The target was the large ribosomal RNA subunit accumulation protein YceD from Piscirickettsiaceae.

Target sequence: MSKRLPDLIEPSQAARNGQQYRLAIAQSRFPRLMEMLQDDGAREVDVALDFFEEPETGYPAFTLTLKTPLSLQCQRTLEAYDEPVDETYTAVVVNDEAEAKLVPEQYDTWLLEAPKLNPWQMIEDELLLAIPQVPRKPGEPLVWLDGDAAAEAEENPFAALKDLMKKH

Starting nanobody, numbered sequentially along the chain: EVQLVESGGGVVQPGGSLRLSCAASGSIYSVLAKAWYRQAPGKQRELVALIRGTGRINSADSVKGRFTISRVNAKDTVYLQMNSLRPEDTALYYCYMLDFVRGALIEYWGQGTLVTVSS

In silico complex, binder last:
Amino acid sequence: MSKRLPDLIEPSQAARNGQQYRLAIAQSRFPRLMEMLQDDGAREVDVALDFFEEPETGYPAFTLTLKTPLSLQCQRTLEAYDEPVDETYTAVVVNDEAEAKLVPEQYDTWLLEAPKLNPWQMIEDELLLAIPQVPRKPGEPLVWLDGDAAAEAEENPFAALKDLMKKH
Amino acid sequence: EVQLVESGGGVVQPGGSLRLSCAASGSIYSVLAKAWYRQAPGKQRELVALIRGTGRINSADSVKGRFTISRVNAKDTVYLQMNSLRPEDTALYYCYMLDFVRGALIEYWGQGTLVTVSS
């Protein structure tokens, strides 16, 4: 297992070598993520990244697991709270649509548009995408605060979410 | 302000193909994701396919192998190639882009393009 996350990974070589990464990376190492956090980012992202050759296609593949608590601002209370991230996925690396069509349906695909994969950007983008559109503390009810919110939801599907974030 | 404009919807017989296109007008900064969603009558809007800025693609199980999301890196565009269309693919298809701007995640939605698959 590697002790450091490289800046770039060549997926074919990493897959042939069965390369594995097990790291705890300070959240502060991710500058765009830091713009969203309510704390100093001293807590860590637990990263497991395993490269392998997909048995059916022979294409490079990887499994990524990310675990970390994100200190976010609750949109209703304006208080900081922890949003847990616990994400795992497996993707097959492909160079174009023709290769993507050969990938078994249970996998995601990763369209490789440069010779190498940037794991730092990959991890940061996944963390940013795990942030809820409207962050809310666990245990808050998702109930309408007035009778007209359901009608607005039918016409504007995001208007009802804003009303649900109001707390009385 | 950014507006997303979809095109390519229409009426097609089962087994047919359509290609949807979406273009952004205005300034987009750091695109985290581009996607297609769809909403059939009486159903909730659902993700069809998403491509991340880094290149990772997800597709709904119901469309895997038939639909392909793609983009052109030099343009603020996203495409959906839809093959082997079925009546249950009939829906309003929405373009979606997620932008990251100075510590904020901003969603952009198109108005939708109608796809009708009828025998």

All structures were computed, and every statement about binding is a prediction drawn from a modeled interface, with nothing measured.

The first trial made L50I in CDR2. Versus the starting design, this variant was predicted to be the stronger binder. Neither leucine nor isoleucine kept a steady contact with the target, so the contacts did not explain the gain. L50I was carried into the new incumbent.

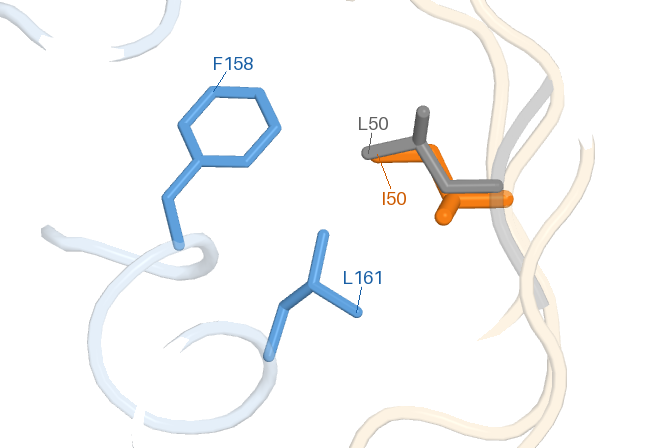
L50I with target F158 and L161; in all close-ups the old side chain is gray, the new one orange and the target's residues blue. Dashes in these pictures mark polar contacts in a single prediction; the discussion ignores those that don't recur across predictions.

Trial 2 combined R56K+F100L, which was expected to come out far behind the incumbent. In CDR2, R56 had lain against target Y89 and W110 and formed salt bridges with D108 and E126. In CDR3, F100 had rested on target R32, E35, M36 and L128. The variant could not be placed reliably on the target. Lysine keeps the charge but lacks arginine's flat, multiply hydrogen-bonding head, and leucine covers less surface than phenylalanine. Either loss could have been responsible, and both edits were dropped.

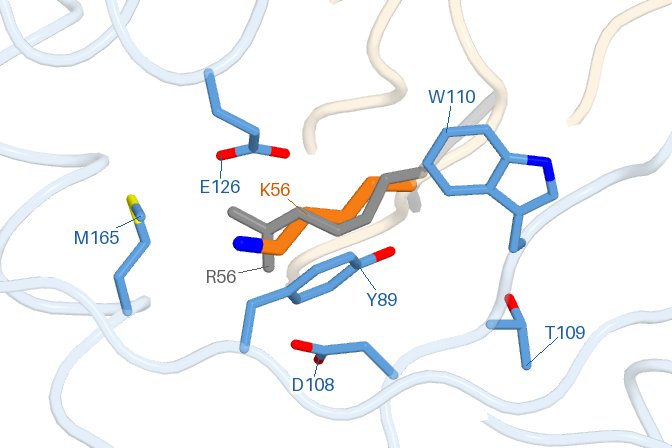
R56K with target Y89, D108, W110 and E126.

Trial 3 made G55P in CDR2, and predicted binding was about unchanged from the incumbent. The glycine had formed a backbone hydrogen bond with the backbone of target L111. Proline preserved it and added packing against target W110, L111 and E113. The site evidently had room for a compact ring, but the extra contact brought no clear benefit, and glycine stayed.

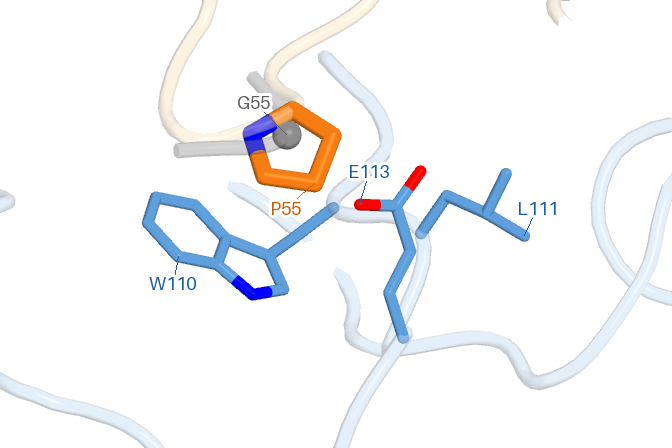
G55P with target W110, L111 and E113.

Following L32A+I57Y in trial 4, the nanobody was predicted to bind far less tightly. L32 in CDR1 had sat against D125, L128 and L129 on a target helix, while I57 in CDR2 had paired its backbone with that of target T109. No dependable binding pose emerged. Alanine may have left a gap over the helix, or tyrosine may have crowded the backbone pairing. The trial could not separate the two, and neither edit was kept.

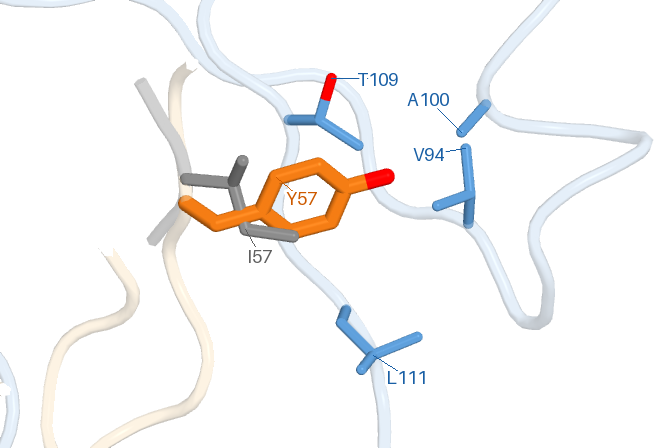
I57Y with target V94, A100, T109 and L111.

Trial 5 made L32F alone, and this form performed far worse than the incumbent in the prediction. Leucine's fit against target D125, L128 and L129 gave way to a complex too uncertain to interpret. Phenylalanine is also hydrophobic, so the rejection suggested that size and shape mattered here, with a rigid ring fitting poorly where a branched chain had sat.

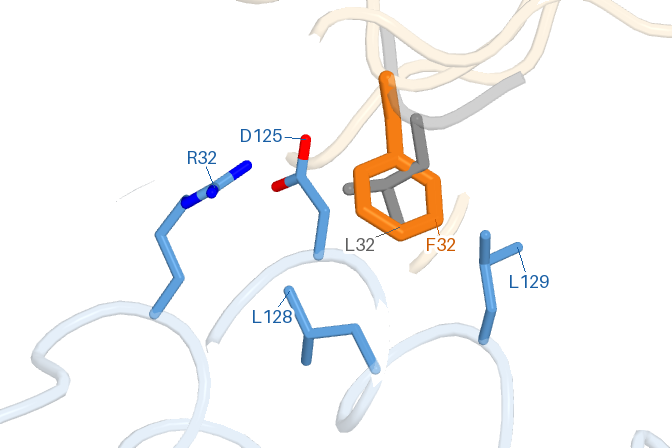
L32F with target R32, D125, L128 and L129.

Trial 6 paired L32H+R56W, probably a far weaker binder than the incumbent. Histidine put a polar ring where leucine had met target L128 and L129. Tryptophan removed the positive charge that had engaged target D108 and E126, and added bulk beside Y89 and W110. The model again found no trustworthy arrangement. Both edits were discarded, with neither one singled out as the cause.

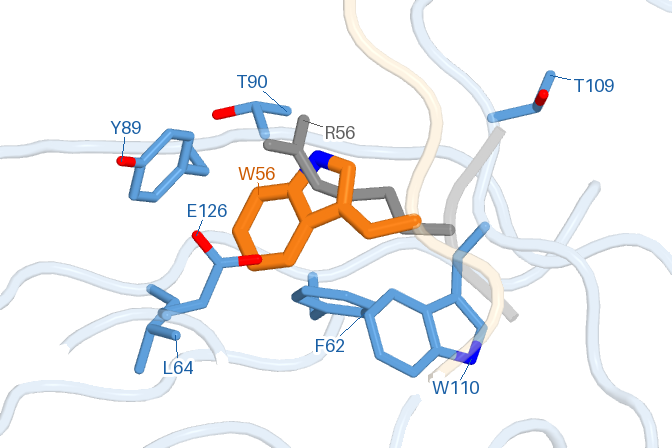
R56W with target Y89, T109, W110 and E126.

Trial 7 made L98M+F100N in CDR3, and the pair was expected to fall far behind the incumbent. L98 had only grazed target L129 and Q133, whereas F100 had covered R32, E35, M36 and L128. The variant's position on the target was unresolved. A small polar asparagine would be a poor cover for methionine and leucine, making F100N the likelier cause, though it was not isolated. The incumbent stood.

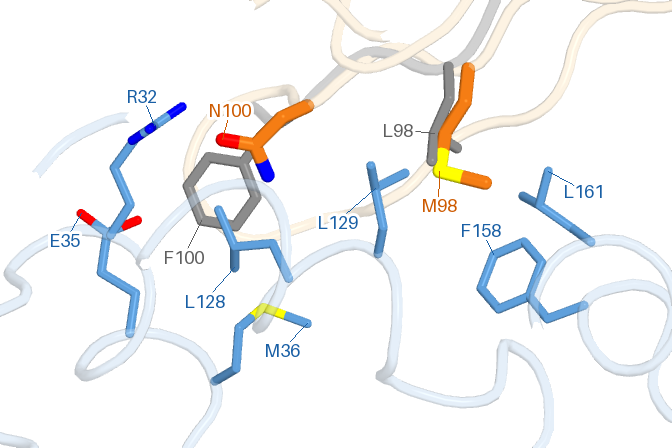
L98M+F100N with target R32, E35, M36, L128 and L129.

Trial 8 made I57A, and predicted binding improved relative to the incumbent. Alanine kept the backbone hydrogen bond with target T109, so that link did not need the larger side chain. Nearby, binder N58 went from hydrogen bonding with target D108 to packing against it. Binder R52 lost its salt bridge with target E126, and framework K64 lost its hydrogen bond to the target's E105 backbone. These losses did not account for a gain, though a smaller residue may have let CDR2 settle more easily along the target strand. I57A joined L50I in the incumbent.

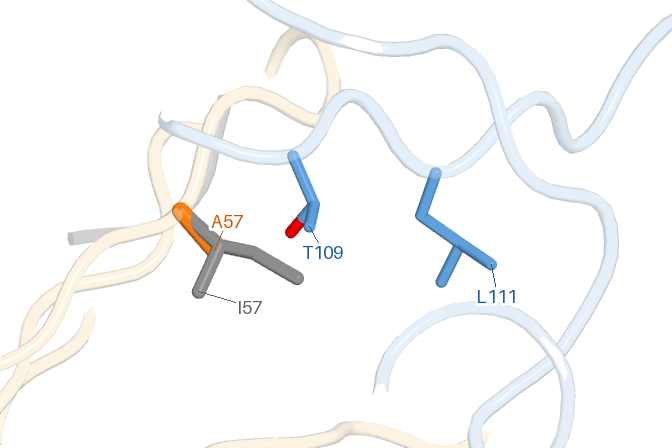
I57A with target T109 and L111.

After N58K in trial 9, also in CDR2, the nanobody was predicted to bind less tightly. Lysine lay against target D108 as asparagine had, without forming the salt bridge their opposite charges might suggest. Binder R52 and K64 recovered their bonds to target E126 and E105, and binder T54 reached target M122. The added contacts left the decline unexplained, and N58 was retained.

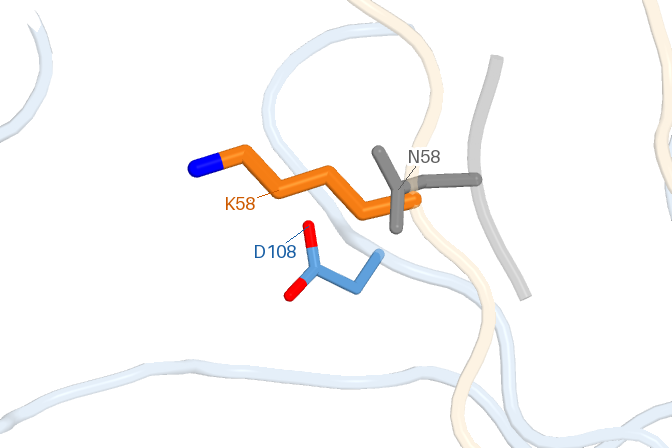
N58K with target D108.

Trial 10 made L32R, which fared far worse than the incumbent in the model. Leucine had contacted target D125, L128 and L129, while the arginine variant had no credible docked position. Although D125 offered an opposite charge, a long charged side chain probably suited the two target leucines badly. As with phenylalanine, the result pointed to a need for a medium-sized aliphatic residue, and L32 stayed.

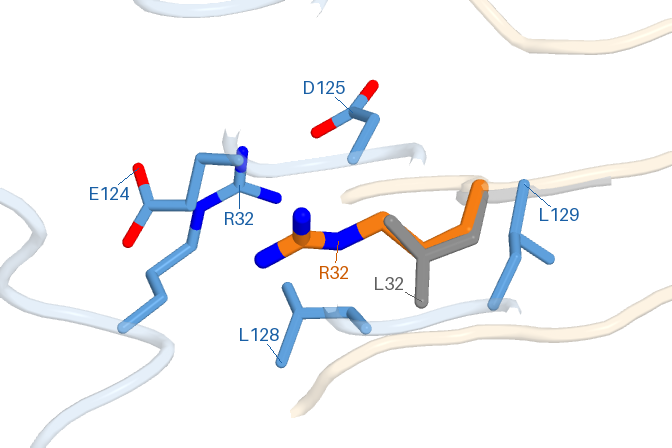
L32R, laid onto the earlier design's pose, with target R32, D125, L128 and L129.

Trial 11 made G55W, predicted to be a far weaker binder than the incumbent. Tryptophan packed against target F62, Y89, A91, W110 and E126 and hydrogen bonded to E126, but the backbone link to L111 disappeared and the nanobody shifted. Binder T54 left target W110 and Q121 for L111. Binder R52 regained its salt bridge with E126, while framework R19 lost one with target E97. Since proline had been tolerated here, the likely problem was bulk that forced CDR2 out of register. The edit was dropped.

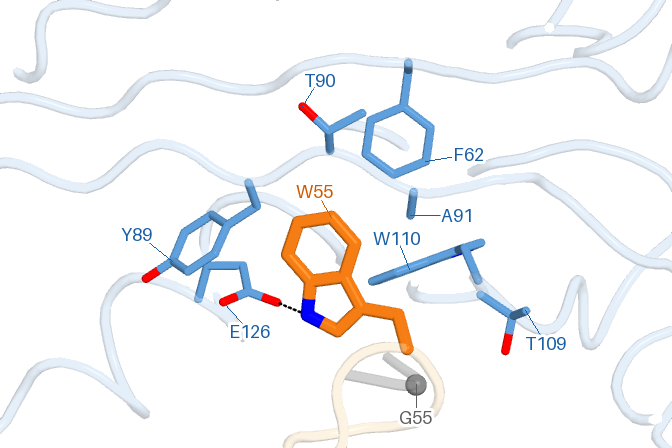
G55W, with the old binder laid onto the new pose, and target F62, Y89, A91, W110 and E126.

Trial 12 made T54D in CDR2, which was expected to finish far behind the incumbent. Threonine had nestled against target W110, Q121 and D125. Aspartate kept only W110, adding a backbone hydrogen bond to it, and the pose moved. Binder R56 lost its hold on target D108, and binder R19 its salt bridge with E97. New bonds from binder R52 to E126 and from N58 to D108 did not compensate. Repulsion from the target's acidic D125 and E126 was a plausible cause, and threonine remained.

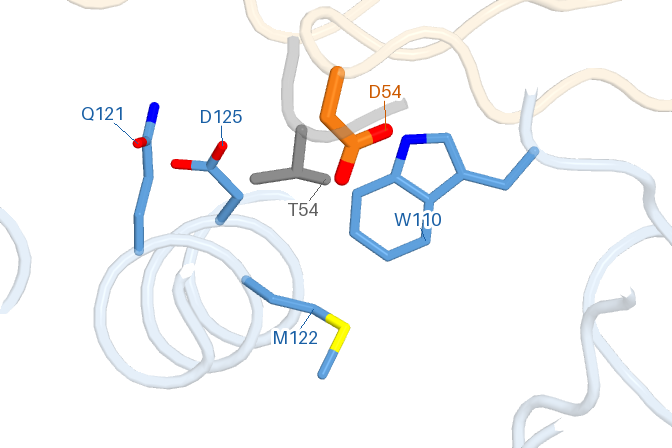
T54D with target W110, Q121, M122 and D125.

Trial 13 made A104K in CDR3, leaving predicted binding roughly unchanged. Alanine and lysine each only brushed target M36, although the pose shifted. The position seemed peripheral enough to accept a long charged side chain without profiting from it, and the edit was not adopted.

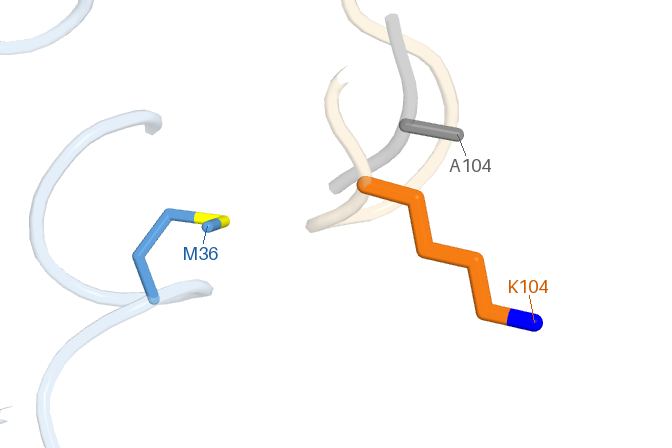
A104K with target M36.

With G103A in trial 14, the nanobody was expected to bind about as tightly as the incumbent. This CDR3 position kept its backbone hydrogen bond to target E35, and the new methyl group rested against the same residue. As with G55P, a little extra packing beside an intact backbone bond made no clear difference. Glycine was kept.

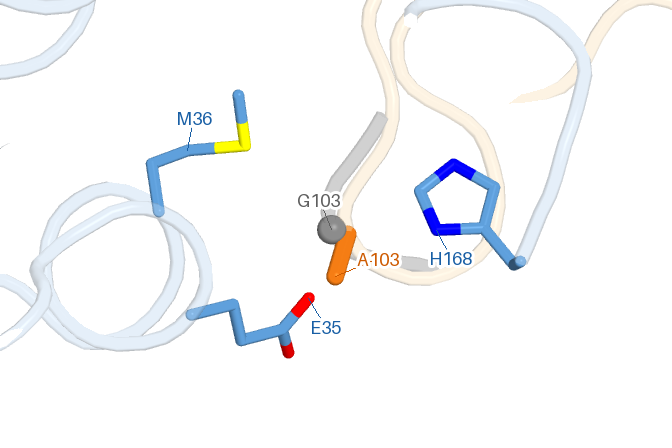
G103A with target E35, M36 and H168.

Trial 15 combined I28L+S30D in CDR1, and this form outperformed the incumbent in the prediction. Position 28 had no lasting target contact with either side chain. Serine at 30 had made only glancing contact with target R32, whereas aspartate formed a salt bridge with it. Binder L32 meanwhile lost contact with target D125. The new charge pair was the most plausible source of the gain, but S30D was not tried alone. Both edits were carried forward.

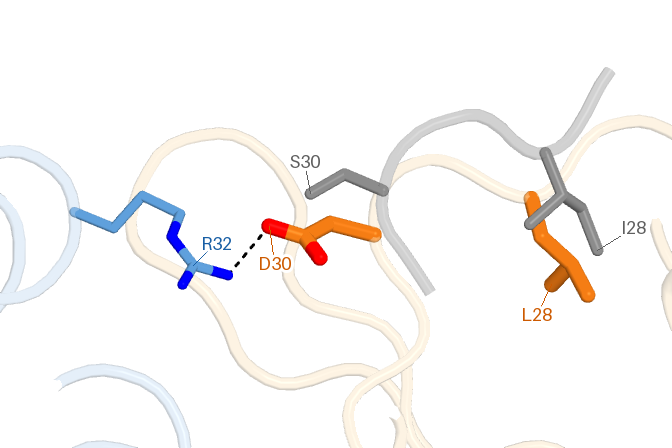
I28L+S30D with target R32.

Trial 16 made L98F in CDR3, probably a weaker binder than the incumbent. Leucine had skimmed target L129 and Q133, and phenylalanine packed more fully on L129. Around target R32, however, binder D30 lost its salt bridge and F100 its packing, replaced by a salt bridge from binder D99 and a backbone hydrogen bond from F100. Binder L32 regained target D125, while framework N73 lost target E113. The larger ring may have disturbed a better arrangement around R32, and the edit was rejected.

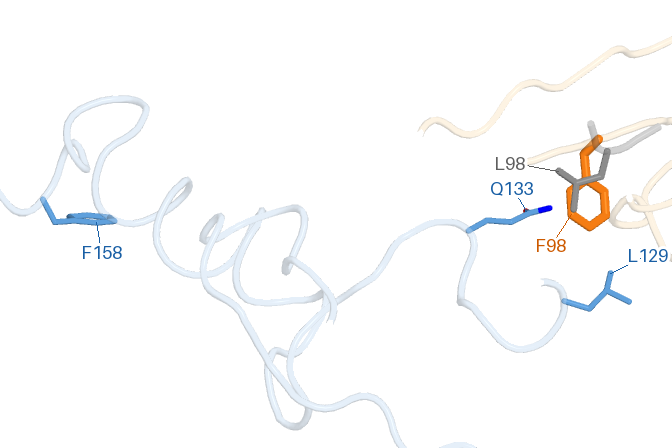
L98F with target L129, Q133 and F158.

The best design overall came from trial 15 and carried I28L+S30D+L50I+I57A. It was predicted to bind far better than the starting nanobody, with a confidently modeled interface.

Final sequence: EVQLVESGGGVVQPGGSLRLSCAASGSLYDVLAKAWYRQAPGKQRELVAIIRGTGRANSADSVKGRFTISRVNAKDTVYLQMNSLRPEDTALYYCYMLDFVRGALIEYWGQGTLVTVSS

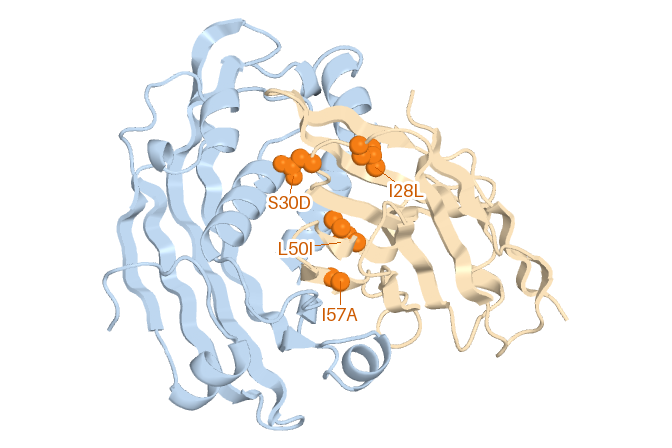
The whole final complex, with the target pale blue, the binder pale orange and side chains that differ from the start as orange spheres.

The predictions favored a binder that held both the target's strand at D108 to L111 and its neighboring helices. Along the strand, CDR2 paired its backbone with target L111 and T109, best served by glycine or proline at 55 and alanine at 57. Neutral T54 suited target W110, Q121 and D125. R56 bridged target D108 and E126 while lying against Y89 and W110, and asparagine was preferred to lysine at 58. Framework R19 and R71 added salt bridges with target E97 and E113.

On the helices, the favored design had leucine at 32 against target L128 and L129, phenylalanine at 100 over target R32, E35, M36 and L128, and aspartate at 30 facing target R32. The evidence for R56, F100 and D30 came from paired edits and was less direct. Isoleucine at 50 helped without an evident contact, and positions 103 and 104 tolerated the changes tried. The predictions argued against phenylalanine or arginine at 32, negative charge at 54, and large aromatic rings at 55 or 98, even where those rings added contacts.